Q: The target is an acyl carrier protein from Actinomycetes, with this sequence: MTTDPVTTTPRTPRLTPEQVLDIVGAELRAELRLEEHALTAGDHLDLLPGADSVRLMRVIAALERRYDIEFDDEEIRTAETVGDLGTLLIAGLGEAGSGR

The starting binder is an antibody Fv: VH: EVQLQESGPSLVKPSQTLSLTCSVTGDSIGRRTQSWIRKFPGNKLEYMGYILYRGRTRYHPSLKSRISITRDTSKNQYYLQLNSVTTEDTATYYCARGRMRYWGQGTSVTVSS VL: DIVLTQSPATLSVTPGDSVSLSCRASQSLKGFLHWYQQKSHESPRLLIKYIFISMSGIPSRFSGSGSGTDFTLSINSVETEDFGMYFCQQSSSSPVTFGGGTKLEIK

Folding the sequences together gives this model.
């Protein structure tokens, strides 16, 4: 009788969409000074209170530094929503993970 | 840490294909964007193109018809091929990694009869 | 193609001077402007990304500023190690382009 592993050995950790939105949202709230603002995936970045190109680039740079990743500038330019930043982070973490 | 080194011929005849190799140590090439840049006599820099960590390529429009950037992840190398060279392709060629944060030492290529 | 015009072409200074290097773009860059240093016989080094974000290990005397089409690299109290070429580079639109460079040299 073989005992199957309950799961294969853990792969590189993957964040859920909710966790990714929390991470991105926290960085956006910190940089744009929106500590009490509810953020959703559909919120447009350029319409957030306090948003400007400089502050949004700070969010990008902070995420790159924290997770030791480099986003593609083409994908940064086409990101329109909070959810798009989440997608960008998911892609970057997948590419930066060991064996990925 | 991460190191990049260009290799290839220093002299190529007009109409031939220039082929260069970038060898990367200290990290996998599949993790970052890999690019080629050249510096002409007179210090003008030209971004030639890149291969994304997902394998997609983007090229300078003026080079699109004769440039190819490829990679071999098992050898941790990526490559530049530039077809139909002329003397105007004489330059120092650099490979670079990750939005040009890390650069190789550069390799001088002369195109001459 | 976005043209980046750097001025002056050459800037001669005495160590201790504070200087500003200009980069002007043919159209708005929307924050996608970066600065590189290249010393003689060395490869370029990324100093500042996205107008004003310094890379790790870059001395605090280097700072970037600007918006839209006009950008500045500032060096407070130039040191002898700072002499060399400085290039701006944009990634706002394909193709990626560089400025023609400013040579910072000792007076």
């Amino acid at each position: 009788m073989t005992t199957d592993p309950v799961t294969t050995t853990p792969r590189t950790p993957r964040l859920t969409p909710e966790q990714v939105l929390d991470i991105v949202g926290a960085e956006l709230r910190a940089e744009l000074r929106l500590e009490e603002h509810a953020l959703t995936a559909g919120d447009h970045l350029d319409l957030l209170p306090g948003a400007d190109s400089v502050r949004l680039m700070r969010v990008i740079a902070a995420l790159e530094r924290r997770y030791d990743i480099e986003f593609d500038d083409e994908e940064i330019r086409t990101a329109e929503t909070v959810g798009d930043l989440g997608t960008l982070l998911i892609a970057g973490l997948g590419e930066a993970g060991s064996g990925r | 840490e991460v190191q990049l080194q260009e290799s290839g011929p220093s002299l190529v005849k007009p109409s031939q294909t220039l082929s260069l190799t970038c060898s990367v140590t200290g990290d996998s090439i599949g993790r970052r964007t890999q690019s080629w840049i050249r510096k002409f006599p007179g210090n003008k820099l030209e971004y030639m193109g890149y291969i994304l960590y997902r394998g997609r390529t983007r090229y300078h429009p003026s080079l699109k018809s004769r440039i190819s950037i490829t990679r071999d992840t098992s050898k941790n190398q990526y490559y530049l091929q530039l077809n139909s060279v002329t003397t105007e392709d004489t330059a120092t060629y650099y490979c670079a990694r990750g939005r040009m944060r890390y650069w190789g030492q550069g390799t001088s290529v002369t195109v001459s009869s | 193609d976005i043209v980046l015009t750097q001025s002056p072409a050459t800037l001669s200074v005495t160590p201790g001077d504070s200087v500003s290097l200009s980069c002007r773009a043919s159209q708005s860059l929307k924050g996608f402007l970066h600065w590189y240093q290249q010393k003689s016989h060395e490869s370029p080094r990324l100093l500042i990304k996205y107008i004003f974000i310094s890379m790790s290990g870059i001395p605090s005397r280097f700072s970037g500023s600007g918006s839209g089409t006009d950008f500045t690299l500032s060096i407070n109290s130039v040191e002898t190690e700072d002499f060399g070429m400085y290039f701006c580079q944009q990634s706002s639109s394909s193709p990626v382009t560089f400025g023609g460079g400013t040579k910072l040299e000792i007076k």

What is the site like?

A: It spans helices and loops rich in acidic residues, with a hydrophobic patch and some arginines. All structures here are predicted, and every verdict on binding is computed from them, not measured. HC and LC mark the antibody's heavy and light chains, each numbered sequentially.

Q: What comes of tyrosine in place of both LC Phe52, in CDR-L2, and LC Ser92, in CDR-L3?

A: Predicted affinity is about the same, so the starting design remains the parent, the best so far. LC Tyr52 keeps the contact with target Val54 but drops Arg58, while LC Tyr92 adds packing to its backbone hydrogen bond with target Arg77. New hydrogen bonds to target Glu70 may offset lost bonds to Glu64 and Asp73.

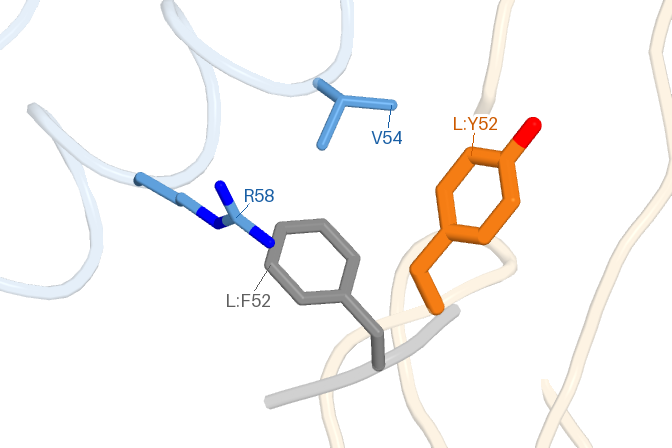
Tyrosine (orange) in place of LC Phe52 (gray), with target Val54 and Arg58 (blue). Here and below, any dashes link polar atoms that lie close in one sampled model; the text counts only contacts that most of the models share.

Q: And arginine in place of HC Leu52, in CDR-H2, with alanine in place of LC Gly31, in CDR-L1?

A: The pair is expected to enhance affinity and becomes the parent. Leucine only rests against target Asp72, whereas arginine also forms salt bridges with Asp72 and Glu95. The alanine's methyl reaches target Met57, where glycine has no steady contact. Either swap could be responsible.

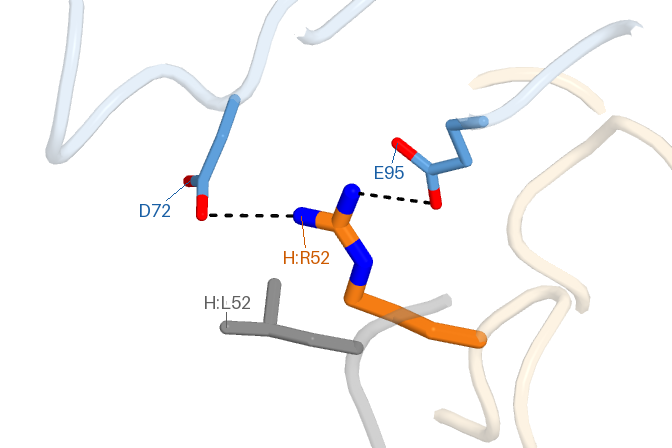
Arginine in place of HC Leu52, with target Asp72 and Glu95.

Q: What about lysine in place of HC Tyr53 and leucine in place of LC Phe32, in those same loops?

A: This round is also expected to enhance affinity, and both swaps carry forward. Lysine keeps tyrosine's contact with target Glu95 and adds a salt bridge. Leucine, like phenylalanine, lies against target Asp73, Ile76 and Arg77, and nearby LC His34 gains a hydrogen bond to that aspartate. Charge pairing plausibly helps, though the effects are not separated.

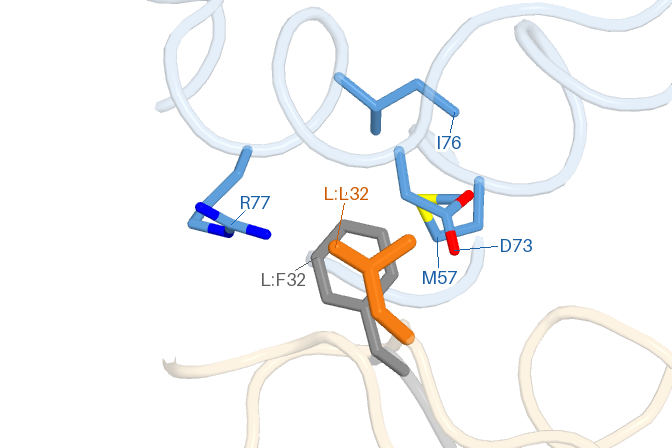
Leucine in place of LC Phe32, with target Met57, Asp73, Ile76 and Arg77.

Q: In CDR-L3, how do arginine in place of LC Ser91 and threonine in place of LC Ser92 fare?

A: They are expected to reduce affinity, so the parent stays. Arginine trades serine's hydrogen bond to target Asp73 for a salt bridge, and threonine adds packing against target Arg77. However, LC His34 loses its bond to target Asp73, suggesting that a long side chain disturbs this polar cluster.

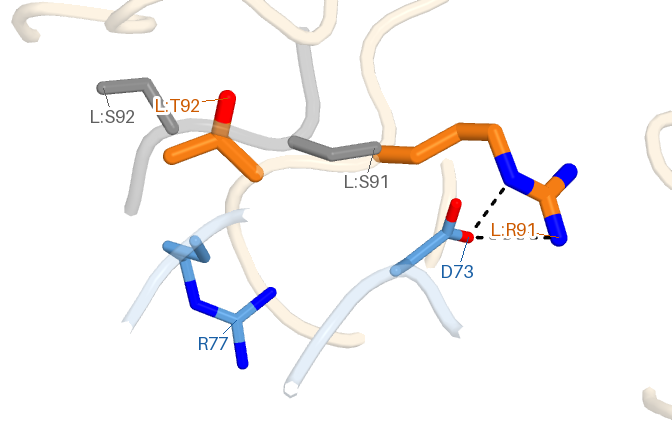
Arginine in place of LC Ser91 and threonine in place of LC Ser92, with target Asp73 and Arg77.

Q: And valine in place of LC Phe52, with tryptophan in place of LC Ser91?

A: Reduced affinity is predicted, and neither is kept. Valine touches target Val54 but no longer Arg58. Tryptophan sits against target Asp73 without serine's hydrogen bond. Either loss could matter.

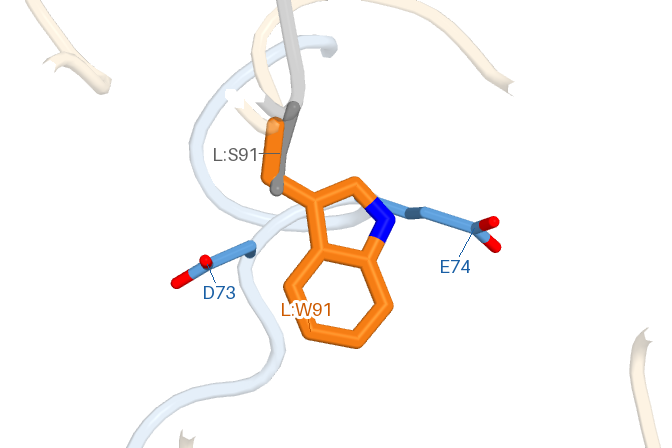
Tryptophan in place of LC Ser91, with target Asp73 and Glu74.

Q: What does aspartate in place of LC Tyr50, in CDR-L2, do alone?

A: It is expected to reduce affinity and is dropped. Tyrosine spreads across target Met57, Ile60, Ala61, Glu64 and Ile76 and hydrogen-bonds to Glu64. Aspartate retains only Met57. It probably leaves the hydrophobic patch uncovered while bringing negative charge to an acidic neighborhood.

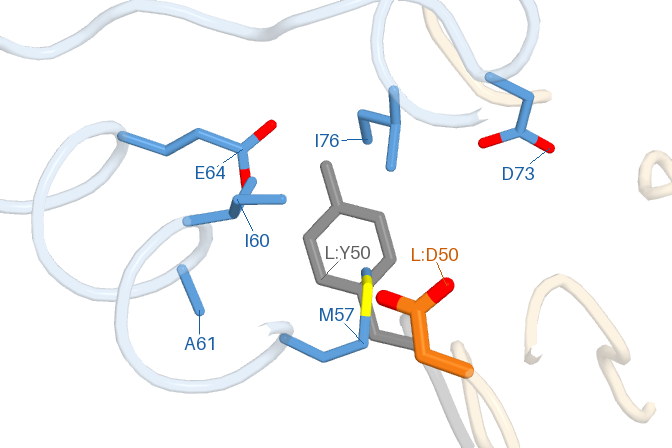
Aspartate in place of LC Tyr50, with target Met57, Ile60, Ala61, Glu64, Asp73 and Ile76.

Q: On the other chain, what about phenylalanine in place of HC Tyr50, in CDR-H2?

A: Expected affinity hardly moves, and the parent stands. This tyrosine only grazes target Glu74, and phenylalanine makes no lasting contact, so the hydroxyl seems to contribute little.

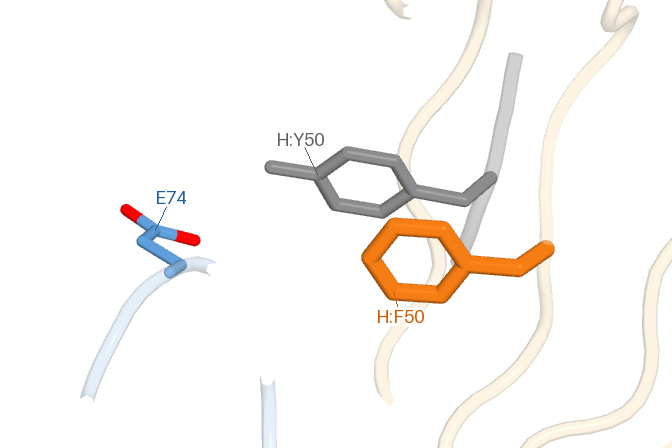
Phenylalanine in place of HC Tyr50, with target Glu74.

Q: How about valine in place of LC Leu32 and leucine in place of LC Phe52?

A: Together they are expected to reduce affinity and are set aside. The shorter valine keeps target Asp73 but loses Ile76 and Arg77, while LC Leu52 loses target Arg58. LC Tyr50 also packs less broadly, so the light chain appears to fit more loosely.

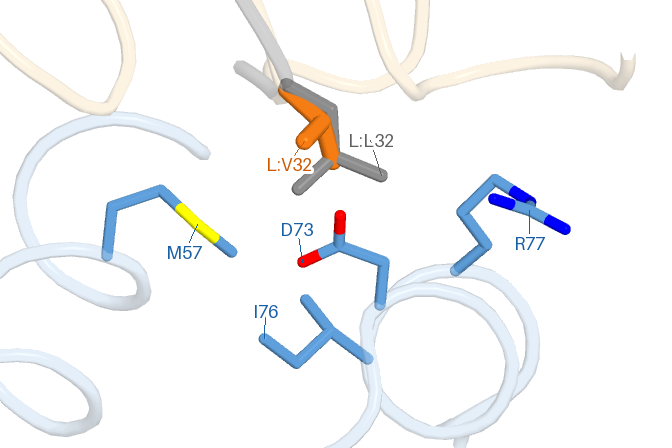
Valine in place of LC Leu32, with target Met57, Asp73, Ile76 and Arg77.

Q: And tryptophan in place of LC Tyr50?

A: The prediction is reduced affinity, so tyrosine stays. Tryptophan covers the same target residues but lacks the hydrogen bond to Glu64. LC Leu32 also loses target Ile76, and LC His34 its bond to target Asp73. An aromatic ring alone seems insufficient, and the larger one may unsettle its neighbors.

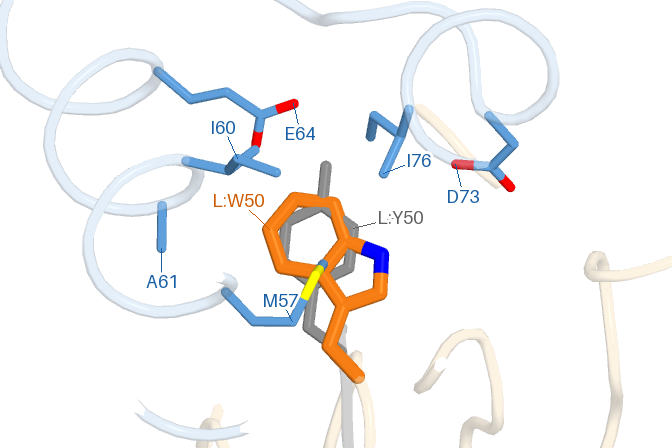
Tryptophan in place of LC Tyr50, with target Met57, Ile60, Ala61, Glu64, Asp73 and Ile76.

Q: What happens with methionine in place of both LC Leu32 and LC Tyr50?

A: This is expected to reduce affinity, and the parent is retained. Of the former contacts, LC Met32 keeps only target Arg77, and LC Met50 only target Met57. The antibody shifts position, and HC Arg52 loses salt bridges to target Asp72 and Glu75. Flexible hydrophobic chains apparently cannot reproduce the shapes they replace.

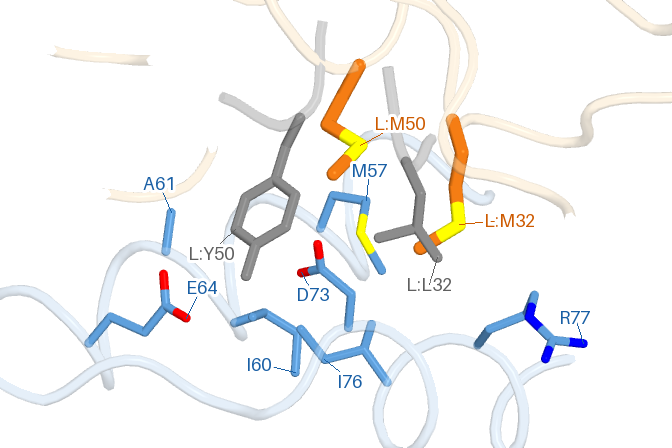
Methionine in place of LC Tyr50 and LC Leu32, with target residues including Met57, Glu64, Ile76 and Arg77.

Q: Within CDR-L2, what about arginine in place of LC Tyr50 and threonine in place of LC Ile53?

A: Predicted affinity falls, so both are discarded. Arginine forms salt bridges with target Glu64 and Asp73 but gives up Ile60 and Ala61, and threonine loosens isoleucine's contact with that alanine. HC Arg99 meanwhile loses its bridge to target Glu64. The new charge pairs seemingly do not repay these losses.

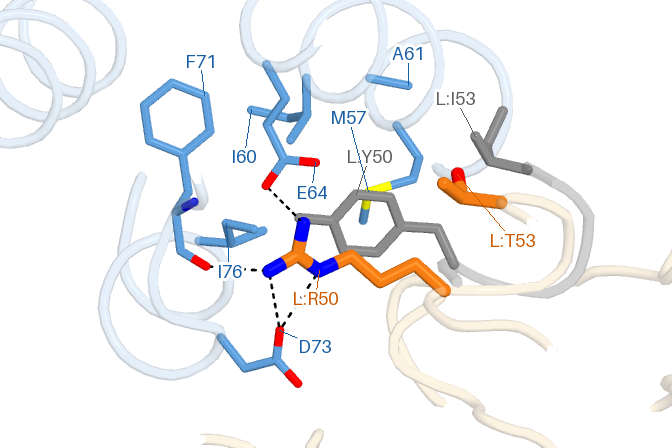
Arginine in place of LC Tyr50 and threonine in place of LC Ile53, with target residues including Ala61, Glu64 and Asp73.

Q: And asparagine in place of HC Asp27, in CDR-H1, with leucine in place of LC Phe52?

A: No clear change in affinity is expected, and the parent stays. Neither residue at HC position 27 steadily touches the target. Leucine again keeps target Val54 and loses Arg58. That seems tolerable, pointing to LC Val32 as the likelier problem in the earlier pairing.

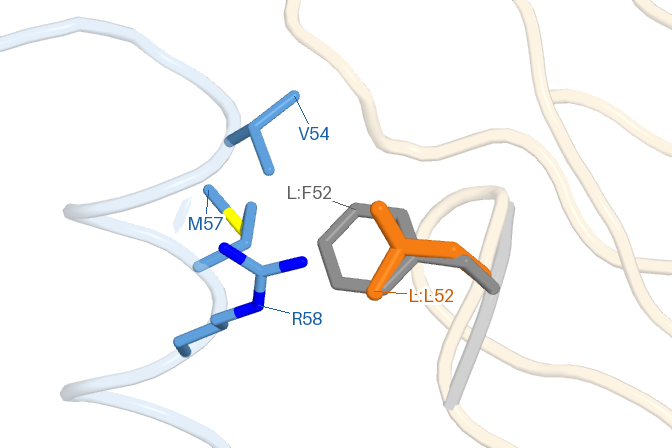
Leucine in place of LC Phe52, with target Val54, Met57 and Arg58.

Q: What of methionine in place of HC Arg32, in CDR-H1, and asparagine in place of LC Ser92?

A: Modelled affinity is roughly level, so neither is adopted. Methionine exchanges a salt bridge to target Glu95 for a backbone hydrogen bond and adds contact with target Glu70. LC position 92 binds target Arg77 through its backbone, which asparagine preserves.

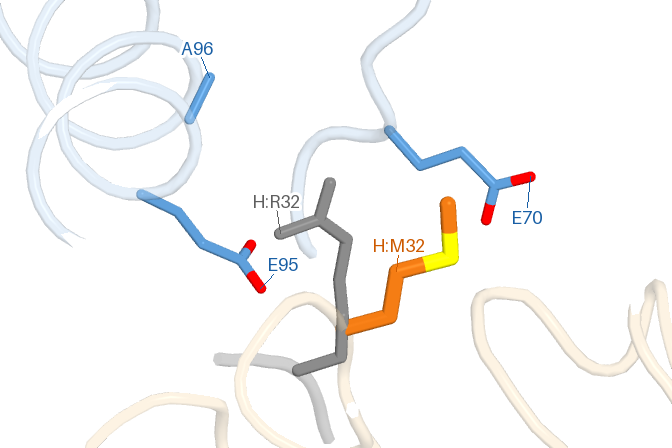
Methionine in place of HC Arg32, with target Glu70, Glu95 and Ala96.

Q: How does glutamate in place of LC Phe52 fare?

A: It is expected to enhance affinity and gives a new parent. Phenylalanine's packing against target Val54 and Arg58 gives way to a salt bridge with Arg58. Since the swap comes alone, it suggests that matching this arginine's charge is worth more than covering it, even with some contacts lost elsewhere.

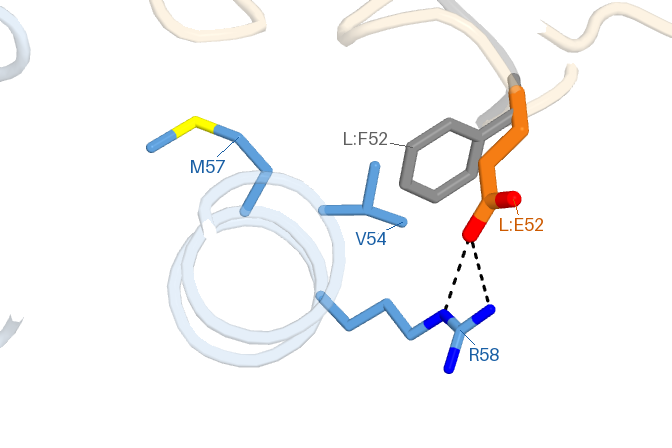
Glutamate in place of LC Phe52, with target Val54, Met57 and Arg58.

Q: And serine in place of HC Arg99, in CDR-H3, with aspartate in place of LC Ser94, in CDR-L3?

A: Enhanced affinity is predicted, and both join the parent. Serine surrenders arginine's salt bridges to target Glu64 and Asp73 and its hydrogen bond to the Phe71 backbone. Aspartate, at a previously unengaged position, pairs with target Arg77, while HC Arg32 and HC Lys53 gain bridges to target Glu95. These gains may outweigh the losses, but whether serine itself helps is unresolved.

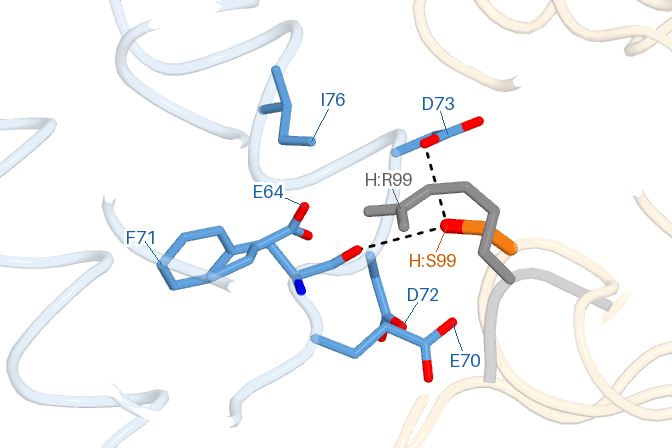
Serine in place of HC Arg99, with target Glu64, Glu70, Phe71, Asp72, Asp73 and Ile76.

Q: What about asparagine in place of HC Thr33, in CDR-H1?

A: Expected affinity holds about steady, and threonine stays. Its hydrogen bond to target Asp72 fades to a glancing contact with asparagine. HC Arg52 gains a salt bridge to that aspartate while other bridges lapse, so the changes may cancel.

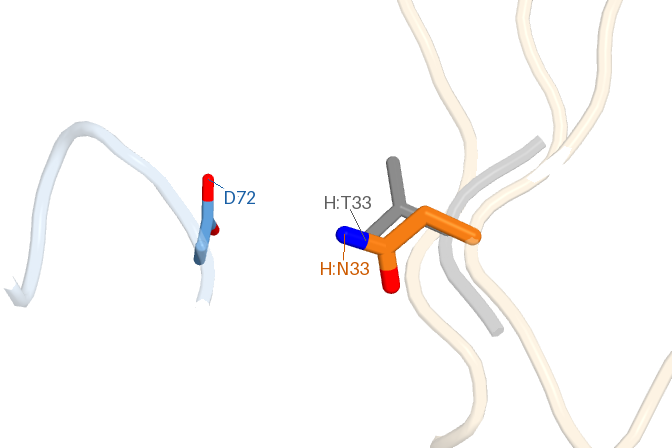
Asparagine in place of HC Thr33, with target Asp72 and the parent overlaid on the new pose.

Q: What if asparagine in place of HC Thr33 comes with alanine in place of LC Ser93, in CDR-L3?

A: Again affinity is predicted to be similar, leaving the parent unchanged. Here asparagine keeps the hydrogen bond to target Asp72, so its loss is not consistent. Alanine merely brushes target Arg77, where serine has no stable contact.

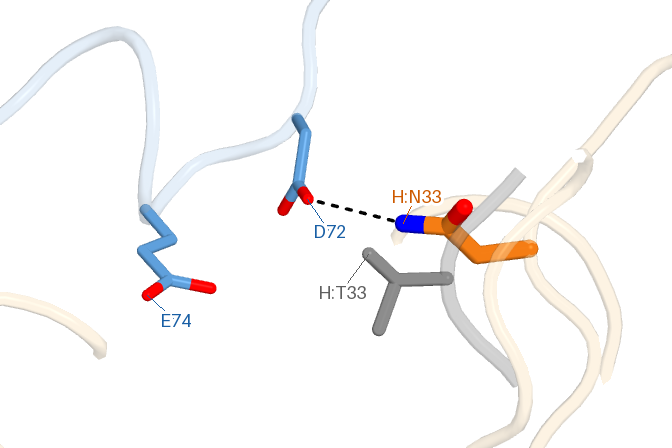
Asparagine in place of HC Thr33, with target Asp72 and Glu74.

Q: And serine in place of LC Ala31, with leucine in place of LC Glu52?

A: These swaps are expected to reduce affinity and are not kept. Serine touches target Met57, whereas alanine in this parent touches target Ser53. Leucine meets target Val54 but forfeits the Arg58 salt bridge, and heavy-chain bridges to target Glu95 also disappear. This fits a preference for glutamate, although serine may contribute.

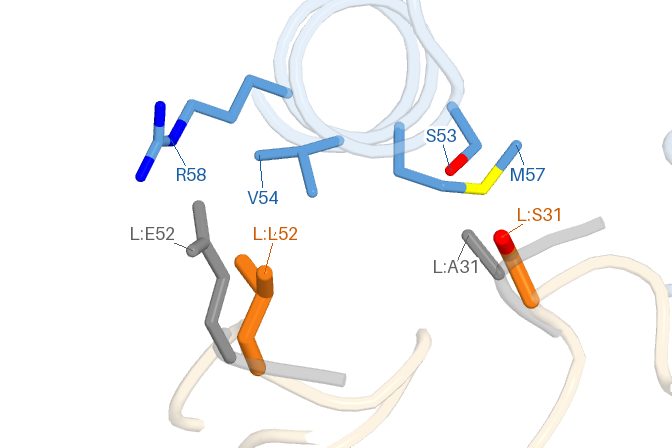
Serine in place of LC Ala31 and leucine in place of LC Glu52, with target Ser53, Val54, Met57 and Arg58.

Q: Which design is best overall?

A: The current parent, which is expected to enhance affinity greatly over the start. It carries HC Arg52, Lys53 and Ser99, and LC Ala31, Leu32, Glu52 and Asp94. Its interface is confidently predicted, though real binding is unknown.

Its sequence is: VH: EVQLQESGPSLVKPSQTLSLTCSVTGDSIGRRTQSWIRKFPGNKLEYMGYIRKRGRTRYHPSLKSRISITRDTSKNQYYLQLNSVTTEDTATYYCARGSMRYWGQGTSVTVSS VL: DIVLTQSPATLSVTPGDSVSLSCRASQSLKALLHWYQQKSHESPRLLIKYIEISMSGIPSRFSGSGSGTDFTLSINSVETEDFGMYFCQQSSSDPVTFGGGTKLEIK

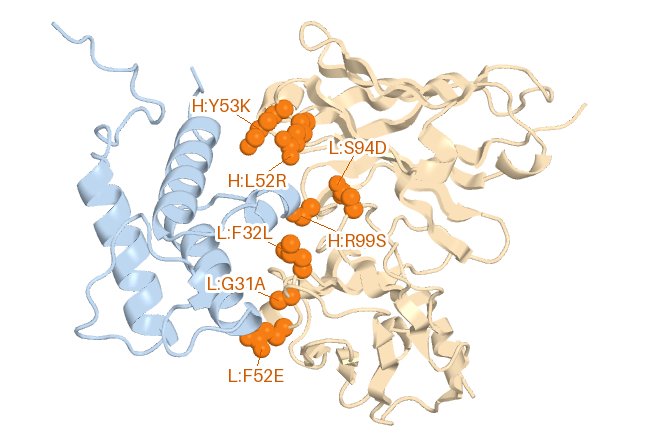
The final complex, with the target pale blue, the binder pale orange and side chains that differ from the start as orange spheres.

Q: So what does this target want from a binder?

A: The predictions favor a closely fitted light-chain core surrounded by matched charges. Tyrosine at LC position 50 covers target Met57, Ile60, Ala61 and Ile76 while hydrogen-bonding to Glu64. LC Leu32 lies against target Ile76 and Arg77, and LC His34 and LC Ser91 supply hydrogen bonds to target Asp73.

Around that core, they favor positive side chains at HC positions 52 and 53, facing target Glu74, Glu75 and Glu95, and negative ones at LC positions 52 and 94, facing target Arg58 and Arg77 respectively. Of these, only LC Glu52 is supported by a lone swap.

They disfavor replacing LC Tyr50 and, on the evidence of paired swaps, shortening LC Leu32 or putting a bulky residue at LC position 91. An added salt bridge appears a poor trade when it disrupts that core.